Q: The target is methylmalonyl-CoA epimerase from an unclassified Candidatus Tectomicrobia organism.

Target sequence: MFKEVHHIGIAAADMEAALRLYVEGAGARLIGREPSRDGTMEIAMLWLGNAFLEILAPRQGESAIRKFIERRGEGLHHVAYEVADIEGEFARLKSAGCELIDEKPRPGAMGSTIAFLKPKSTGGVLWELVVPGAGERKG

Starting binder: GLTRKELLEKLITDLIGAKQMLPKYKASLKQTQKNQEEQPSLESDDLADVYTQAVASTKQNIQRLIRDIKEVLS

Predicted complex (target, then binder):
């Protein structure tokens, strides 16, 4: 079963503007920044006291996140739920008839292990399951 | 933890799995991009995001697994 909300993913057109808004405006703490694995976007993880905000911003060039923003605008992208046993939760959700995007859990940002479900199966909300990386800190 | 044999068995199993998944993610990405062009939807935009990162993640994971296997064998 899901332990808690781990993070809210947010699509932003400009990383620096988003960081200014959430750090200075909302008081979130920047935990870390890194490029995505394909280099097409930058990912920033912010701590707000009870969950992370994950900012997804396009880098130069074409990217899926840029297309997302062009069609939907900036804003909420996905919700990630922390799980203890991602293989078990993955199998359970598949058996319950959820459509999974990932056939198997895979590496995610900052040492995590993740899997996504199709929004059609989850009420139009993009769900992520996550096991945080060993070095992740909350706070 | 794992013995050397158990670690090697896990790494090889993971590598086989990743090599099986990569072409599936690539095919799914290609189909999703086709869907985006033919019948745009919010779901196809979400899927394109996820499949794009899954392809990249799986490629990097294959490279890491090969390196780790070589290290165990050395």

A: All structures and binding outcomes here are computed, and none of these binders has been made or measured.

Q: What does L42→Y/D49→E do to the binder?

A: Binder L42 rests against target R72, while D49 touches target A64 and hydrogen-bonds to H77 and the I65 backbone. The design is predicted to bind worse, so the start remains the reference. No reliable binding arrangement emerges. Either larger side chain might crowd its site.

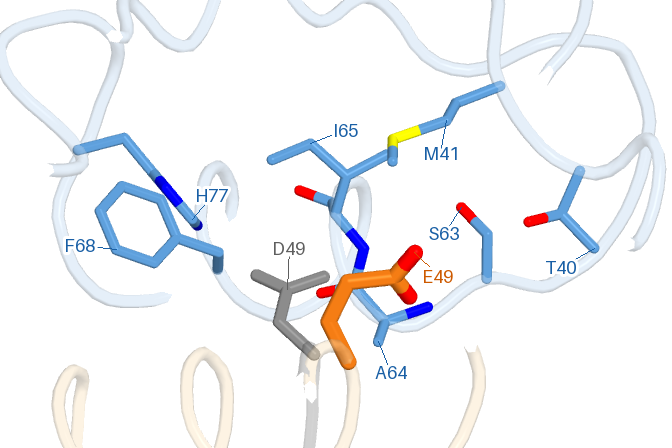
D49→E overlaid on the earlier pose near target A64, I65 and H77, with the old side chain gray, the new one orange and target residues blue. Each close-up shows one of several predicted models, with close polar atoms joined by dashes; only those that persist from model to model count as bonds in the text.

Q: And D49→Q alone?

A: This replaces the same aspartate beside target A64, I65 and H77, and it underperforms in silico. The binder's placement is again uncertain. Glutamine may be too long here, or the lost charge may matter.

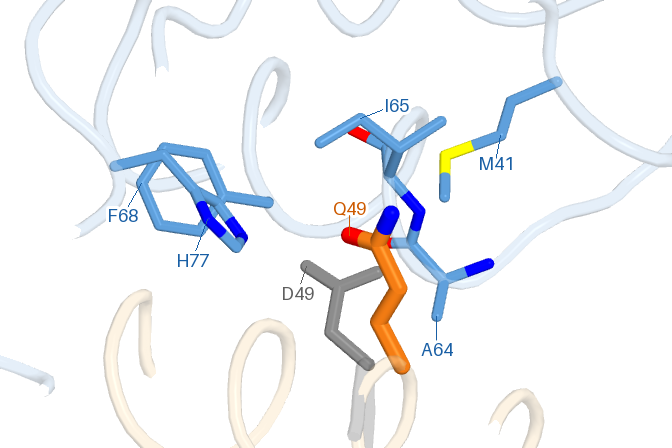
D49→Q overlaid on the earlier pose, with target A64, I65 and H77.

Q: What about D46→L?

A: Binder D46 forms a salt bridge with target R72 and touches P119 and L126. Predicted affinity increases, and this becomes the reference. Leucine nestles against target F68, H77 and L126, a largely nonpolar patch that probably suits it better than a carboxylate. Target R72 finds new partners in binder D45 and the S41 backbone.

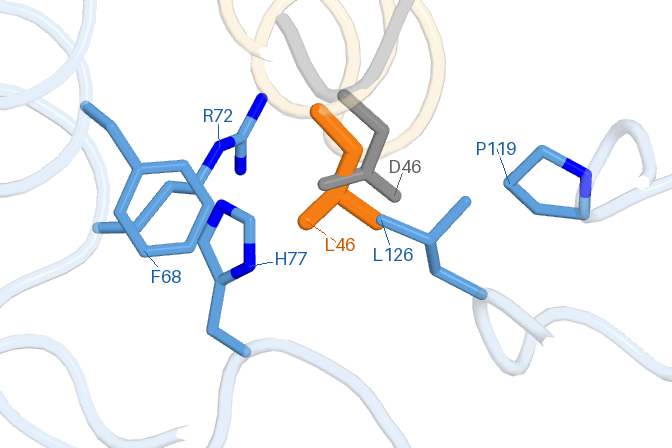
D46→L among target F68, R72, H77, P119 and L126.

Q: How does T52→S/Q53→N fare?

A: Binder T52 grazes target D38 and A64, while Q53 hydrogen-bonds to D38 and touches M41. The design outperforms the reference in silico, and both swaps are kept. Yet S52 only brushes target A64, and N53 only M41 and A64, so the contacts don't explain the gain.

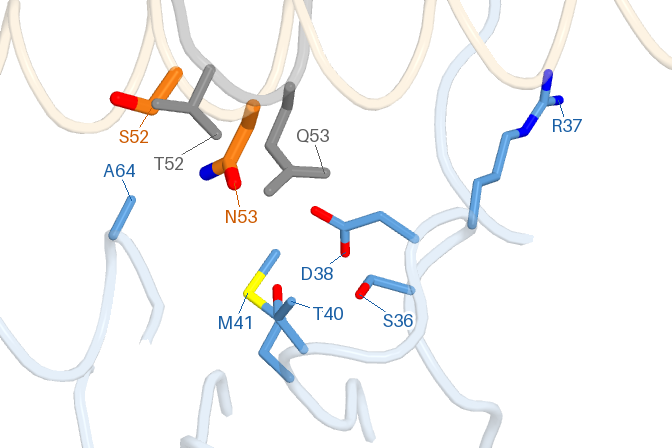
T52→S/Q53→N near target D38, M41 and A64.

Q: What happens with L42→Q?

A: The binder's leucine lies against target R72. The swap is predicted to diminish binding, so leucine stays. Glutamine merely skims target R72 and G124, suggesting that a nonpolar side chain better covers the arginine's hydrocarbon stem.

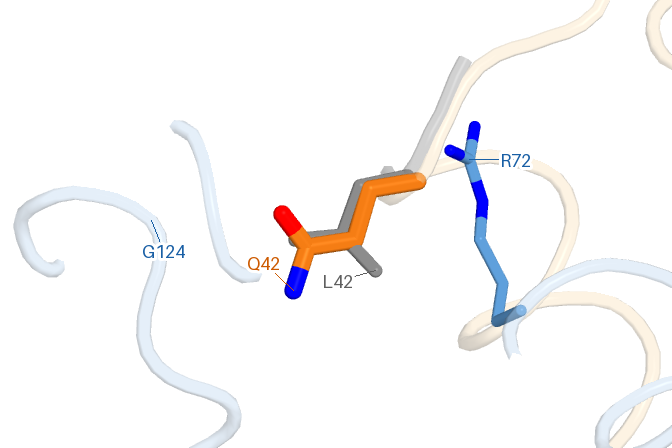
L42→Q beside target R72 and G124.

Q: And L47→R/Q60→K?

A: Binder L47 contacts target I101, K118 and P119, and Q60 meets R37 and D38. The modelled interface deteriorates, and neither swap is kept. The binder sits differently, with R47 touching target I101 and hydrogen-bonding to its backbone, while K60 has no lasting partner. Positive charges may be unwelcome near target K118 and R37, though the two effects can't be separated.

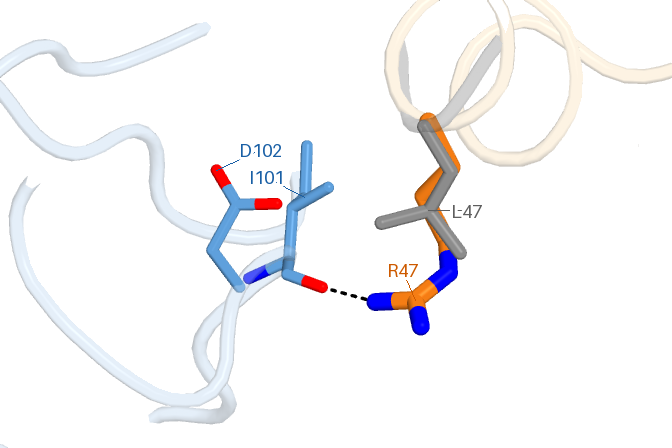
L47→R near target I101 and D102, with the old binder overlaid on the new pose.

Q: What does E43→S do?

A: Binder E43 lies along target P119 and K120, hydrogen-bonding to the K120 backbone. Predicted affinity decreases, so glutamate stays. Serine makes only glancing contact with target P119, K120 and G124, and is probably too short to keep that bond.

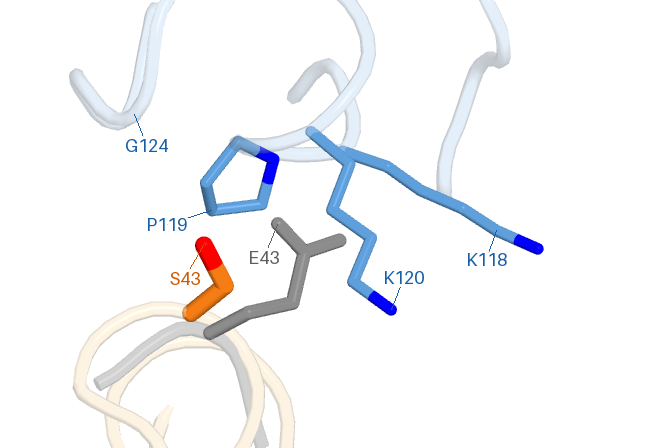
E43→S beside target P119, K120 and G124.

Q: How about D45→S/A56→D?

A: Binder D45 touches target F68 and forms salt bridges with R71 and R72, while A56 sits against target D38. This design is predicted to bind far worse and is dropped. It has no dependable pose. Losing the salt bridges could be responsible, as could placing one carboxylate beside another.

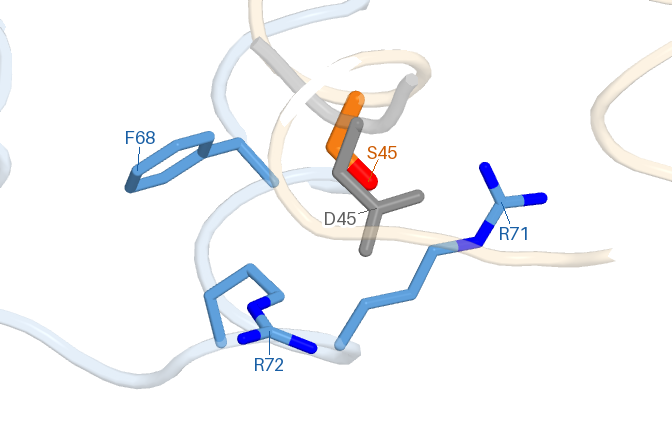
D45→S with target F68, R71 and R72.

Q: What comes of M21→L/Y51→F?

A: M21, on the binder's first helix, touches target E103 and K104, and Y51, on the second, touches I101. The pair underperforms in silico, leaving the reference unchanged. Both new residues keep those partners, and contacts elsewhere are both gained and lost, so the cause is unclear.

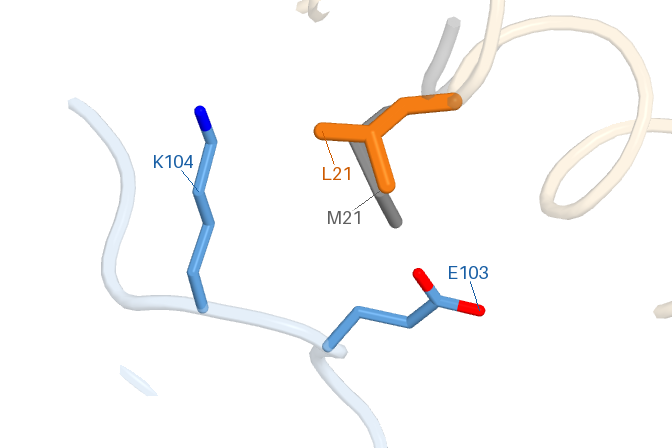
M21→L beside target E103 and K104.

Q: And M21→R/A54→I?

A: Binder M21 again starts against target E103 and K104, and A54 touches R106. The modelled interface improves, making this the reference. R21 keeps methionine's partners, while I54 reaches target I101 and D102 as well as R106. Binder Y25 moves its hydrogen bond from target D102 to the E103 backbone. Isoleucine may fill spare room and arginine may suit the acidic E103, but neither swap is isolated.

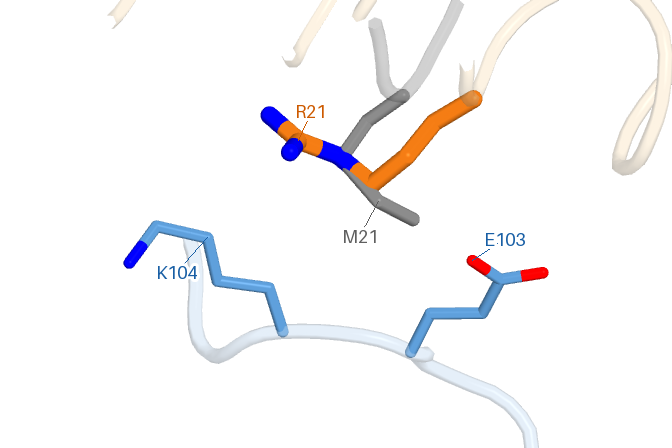
M21→R beside target E103 and K104.

Q: What about N53→Q/A56→V?

A: Binder N53 lightly brushes target M41 and A64, and A56 rests on D38. Predicted affinity is essentially unchanged, and the reference stands. Q53 only grazes target M41 and V56 still meets D38, so the extra bulk seems to add little.

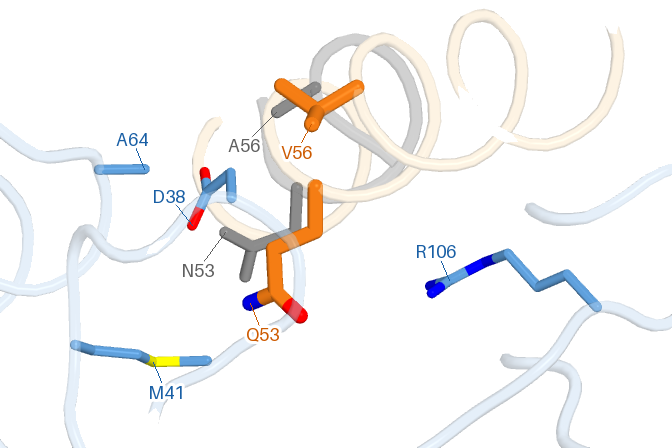
N53→Q/A56→V near target D38, M41 and A64.

Q: How does E43→L/S57→P fare?

A: Binder E43 holds target P119 and the K120 backbone, while S57 just reaches R37 and R106. The design underperforms badly in silico and is set aside. No trustworthy placement emerges. Leucine's side chain cannot hydrogen-bond, and proline tends to break helices, so either could be responsible.

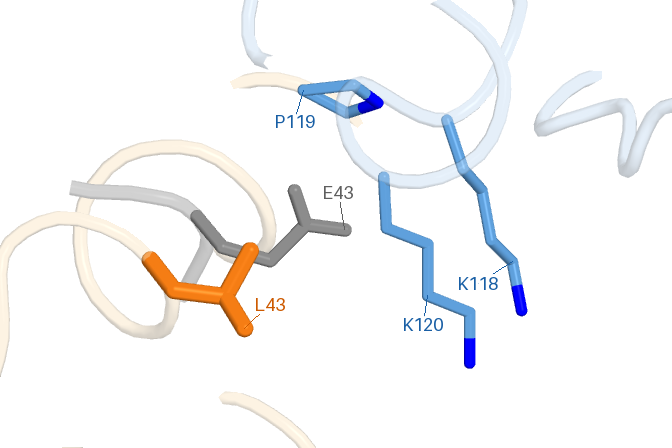
E43→L overlaid on the earlier pose, with target K118, P119 and K120.

Q: And Q36→F/E43→R?

A: Binder Q36 leans on target R71, and E43 on P119 and K120. Predicted affinity decreases sharply, so neither swap is kept. The pose is unresolved, but reversing the charge near target K118 and K120 plausibly causes repulsion. Phenylalanine's share is unknown.

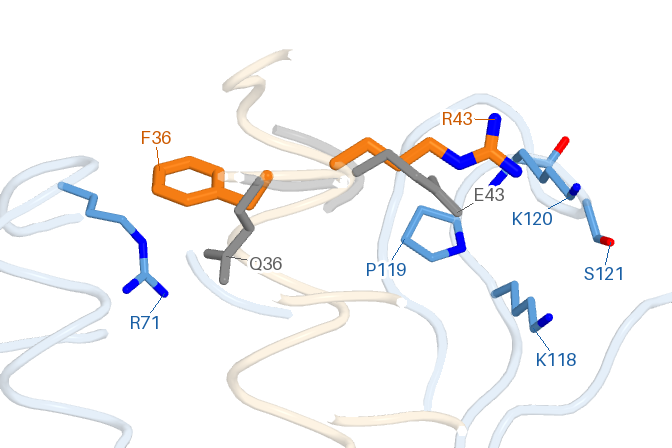
Q36→F/E43→R overlaid on the earlier pose, with target R71, K118, P119 and K120.

Q: What happens with K24→Y/L47→R?

A: Binder K24 forms a salt bridge with target E103, and L47 touches I101 and K118. The pair is predicted to diminish binding greatly, and the reference holds. With no reliable pose to inspect, the likely suspects are the lost salt bridge and a positive charge replacing leucine near target K118.

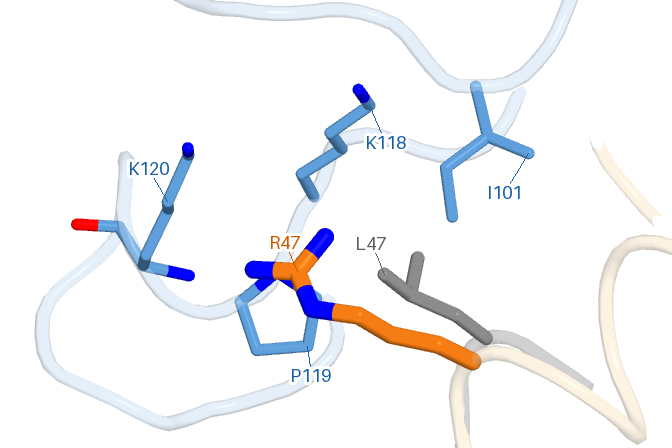
L47→R overlaid on the earlier pose, near target I101 and K118.

Q: What about E43→K/I54→V?

A: Binder E43 meets target P119 and K120, and I54 meets I101, D102 and R106. The modelled interface deteriorates severely, and the design is dropped. The binder shifts, putting K43 against target W47 and V54 against M110. Charge reversal at 43 may dislodge it, though the smaller valine could contribute.

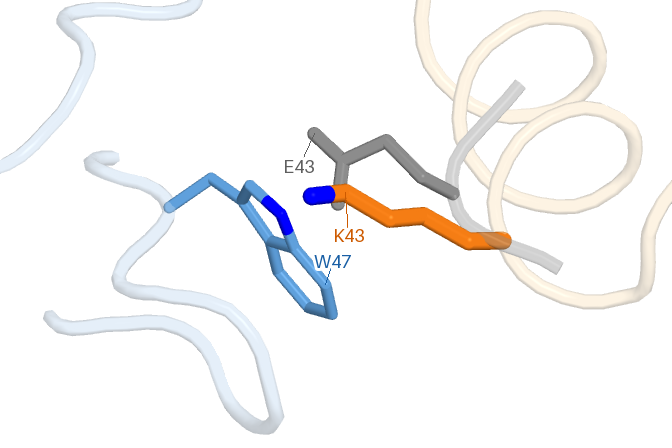
E43→K with target W47, the old binder overlaid on the new pose.

Q: And D49→V?

A: Binder D49 touches target A64 and F68 and hydrogen-bonds to H77 and the I65 backbone. The swap is predicted to boost binding and joins the reference. Valine fits against target M41, A64, I65 and H77. Elsewhere, binder E37 gains a salt bridge to target K67, and binder S52 and N53 gain hydrogen bonds to target D38 and the R37 backbone, respectively. The site may prefer a compact nonpolar group over the longer, polar glutamate and glutamine, although those appear only in variants of the starting design.

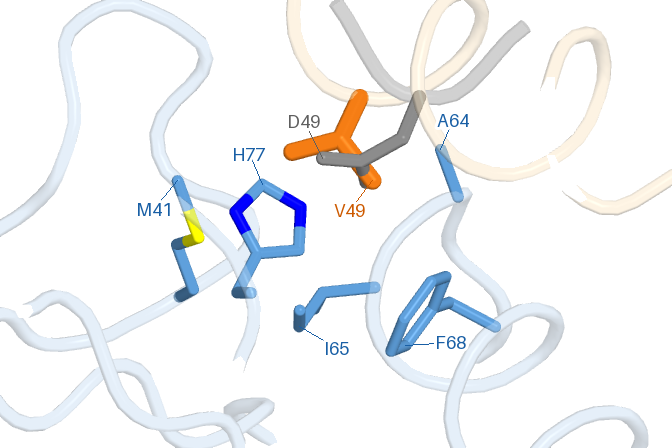
D49→V among target M41, A64, I65, F68 and H77.

Q: Which design comes out best overall?

A: The one carrying M21→R/D46→L/D49→V/T52→S/Q53→N/A54→I. It is predicted to bind far better than the start, with a confidently modelled interface.

Its sequence: GLTRKELLEKLITDLIGAKQRLPKYKASLKQTQKNQEEQPSLESDLLAVVYSNIVASTKQNIQRLIRDIKEVLS

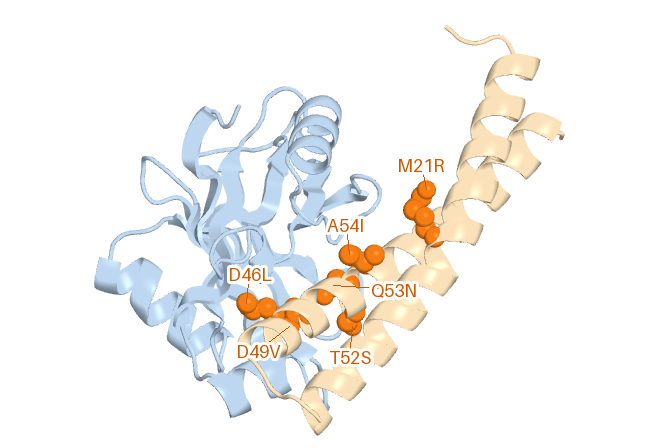
The whole final complex, with the target pale blue, the binder pale orange and side chains that differ from the start as orange spheres.

Q: What does this target want from a binder?

A: The predictions favor a nonpolar face on the binder's second helix. L46 covers target F68, H77 and L126, compact V49 sits by target M41 and I65, and binder L47, V50, Y51 and I54 gather around target I101. Binder L42 adds packing against target R72.

Around that face they favor matching polar groups: binder D45 by target R71 and R72, E43 reaching the target's K120 backbone, and R21, K24 and Y25 around target E103. Small polar residues at binder 52 and 53 suit the target's R37–D38 loop, though the evidence covers them only as a pair.

They disfavor longer polar residues at binder 49, glutamine at 42 and serine at 43. Paired swaps also suggest, less certainly, avoiding positive charge at 43 or 47, an acid at 56, proline at 57, and loss of the salt bridges from 24 and 45.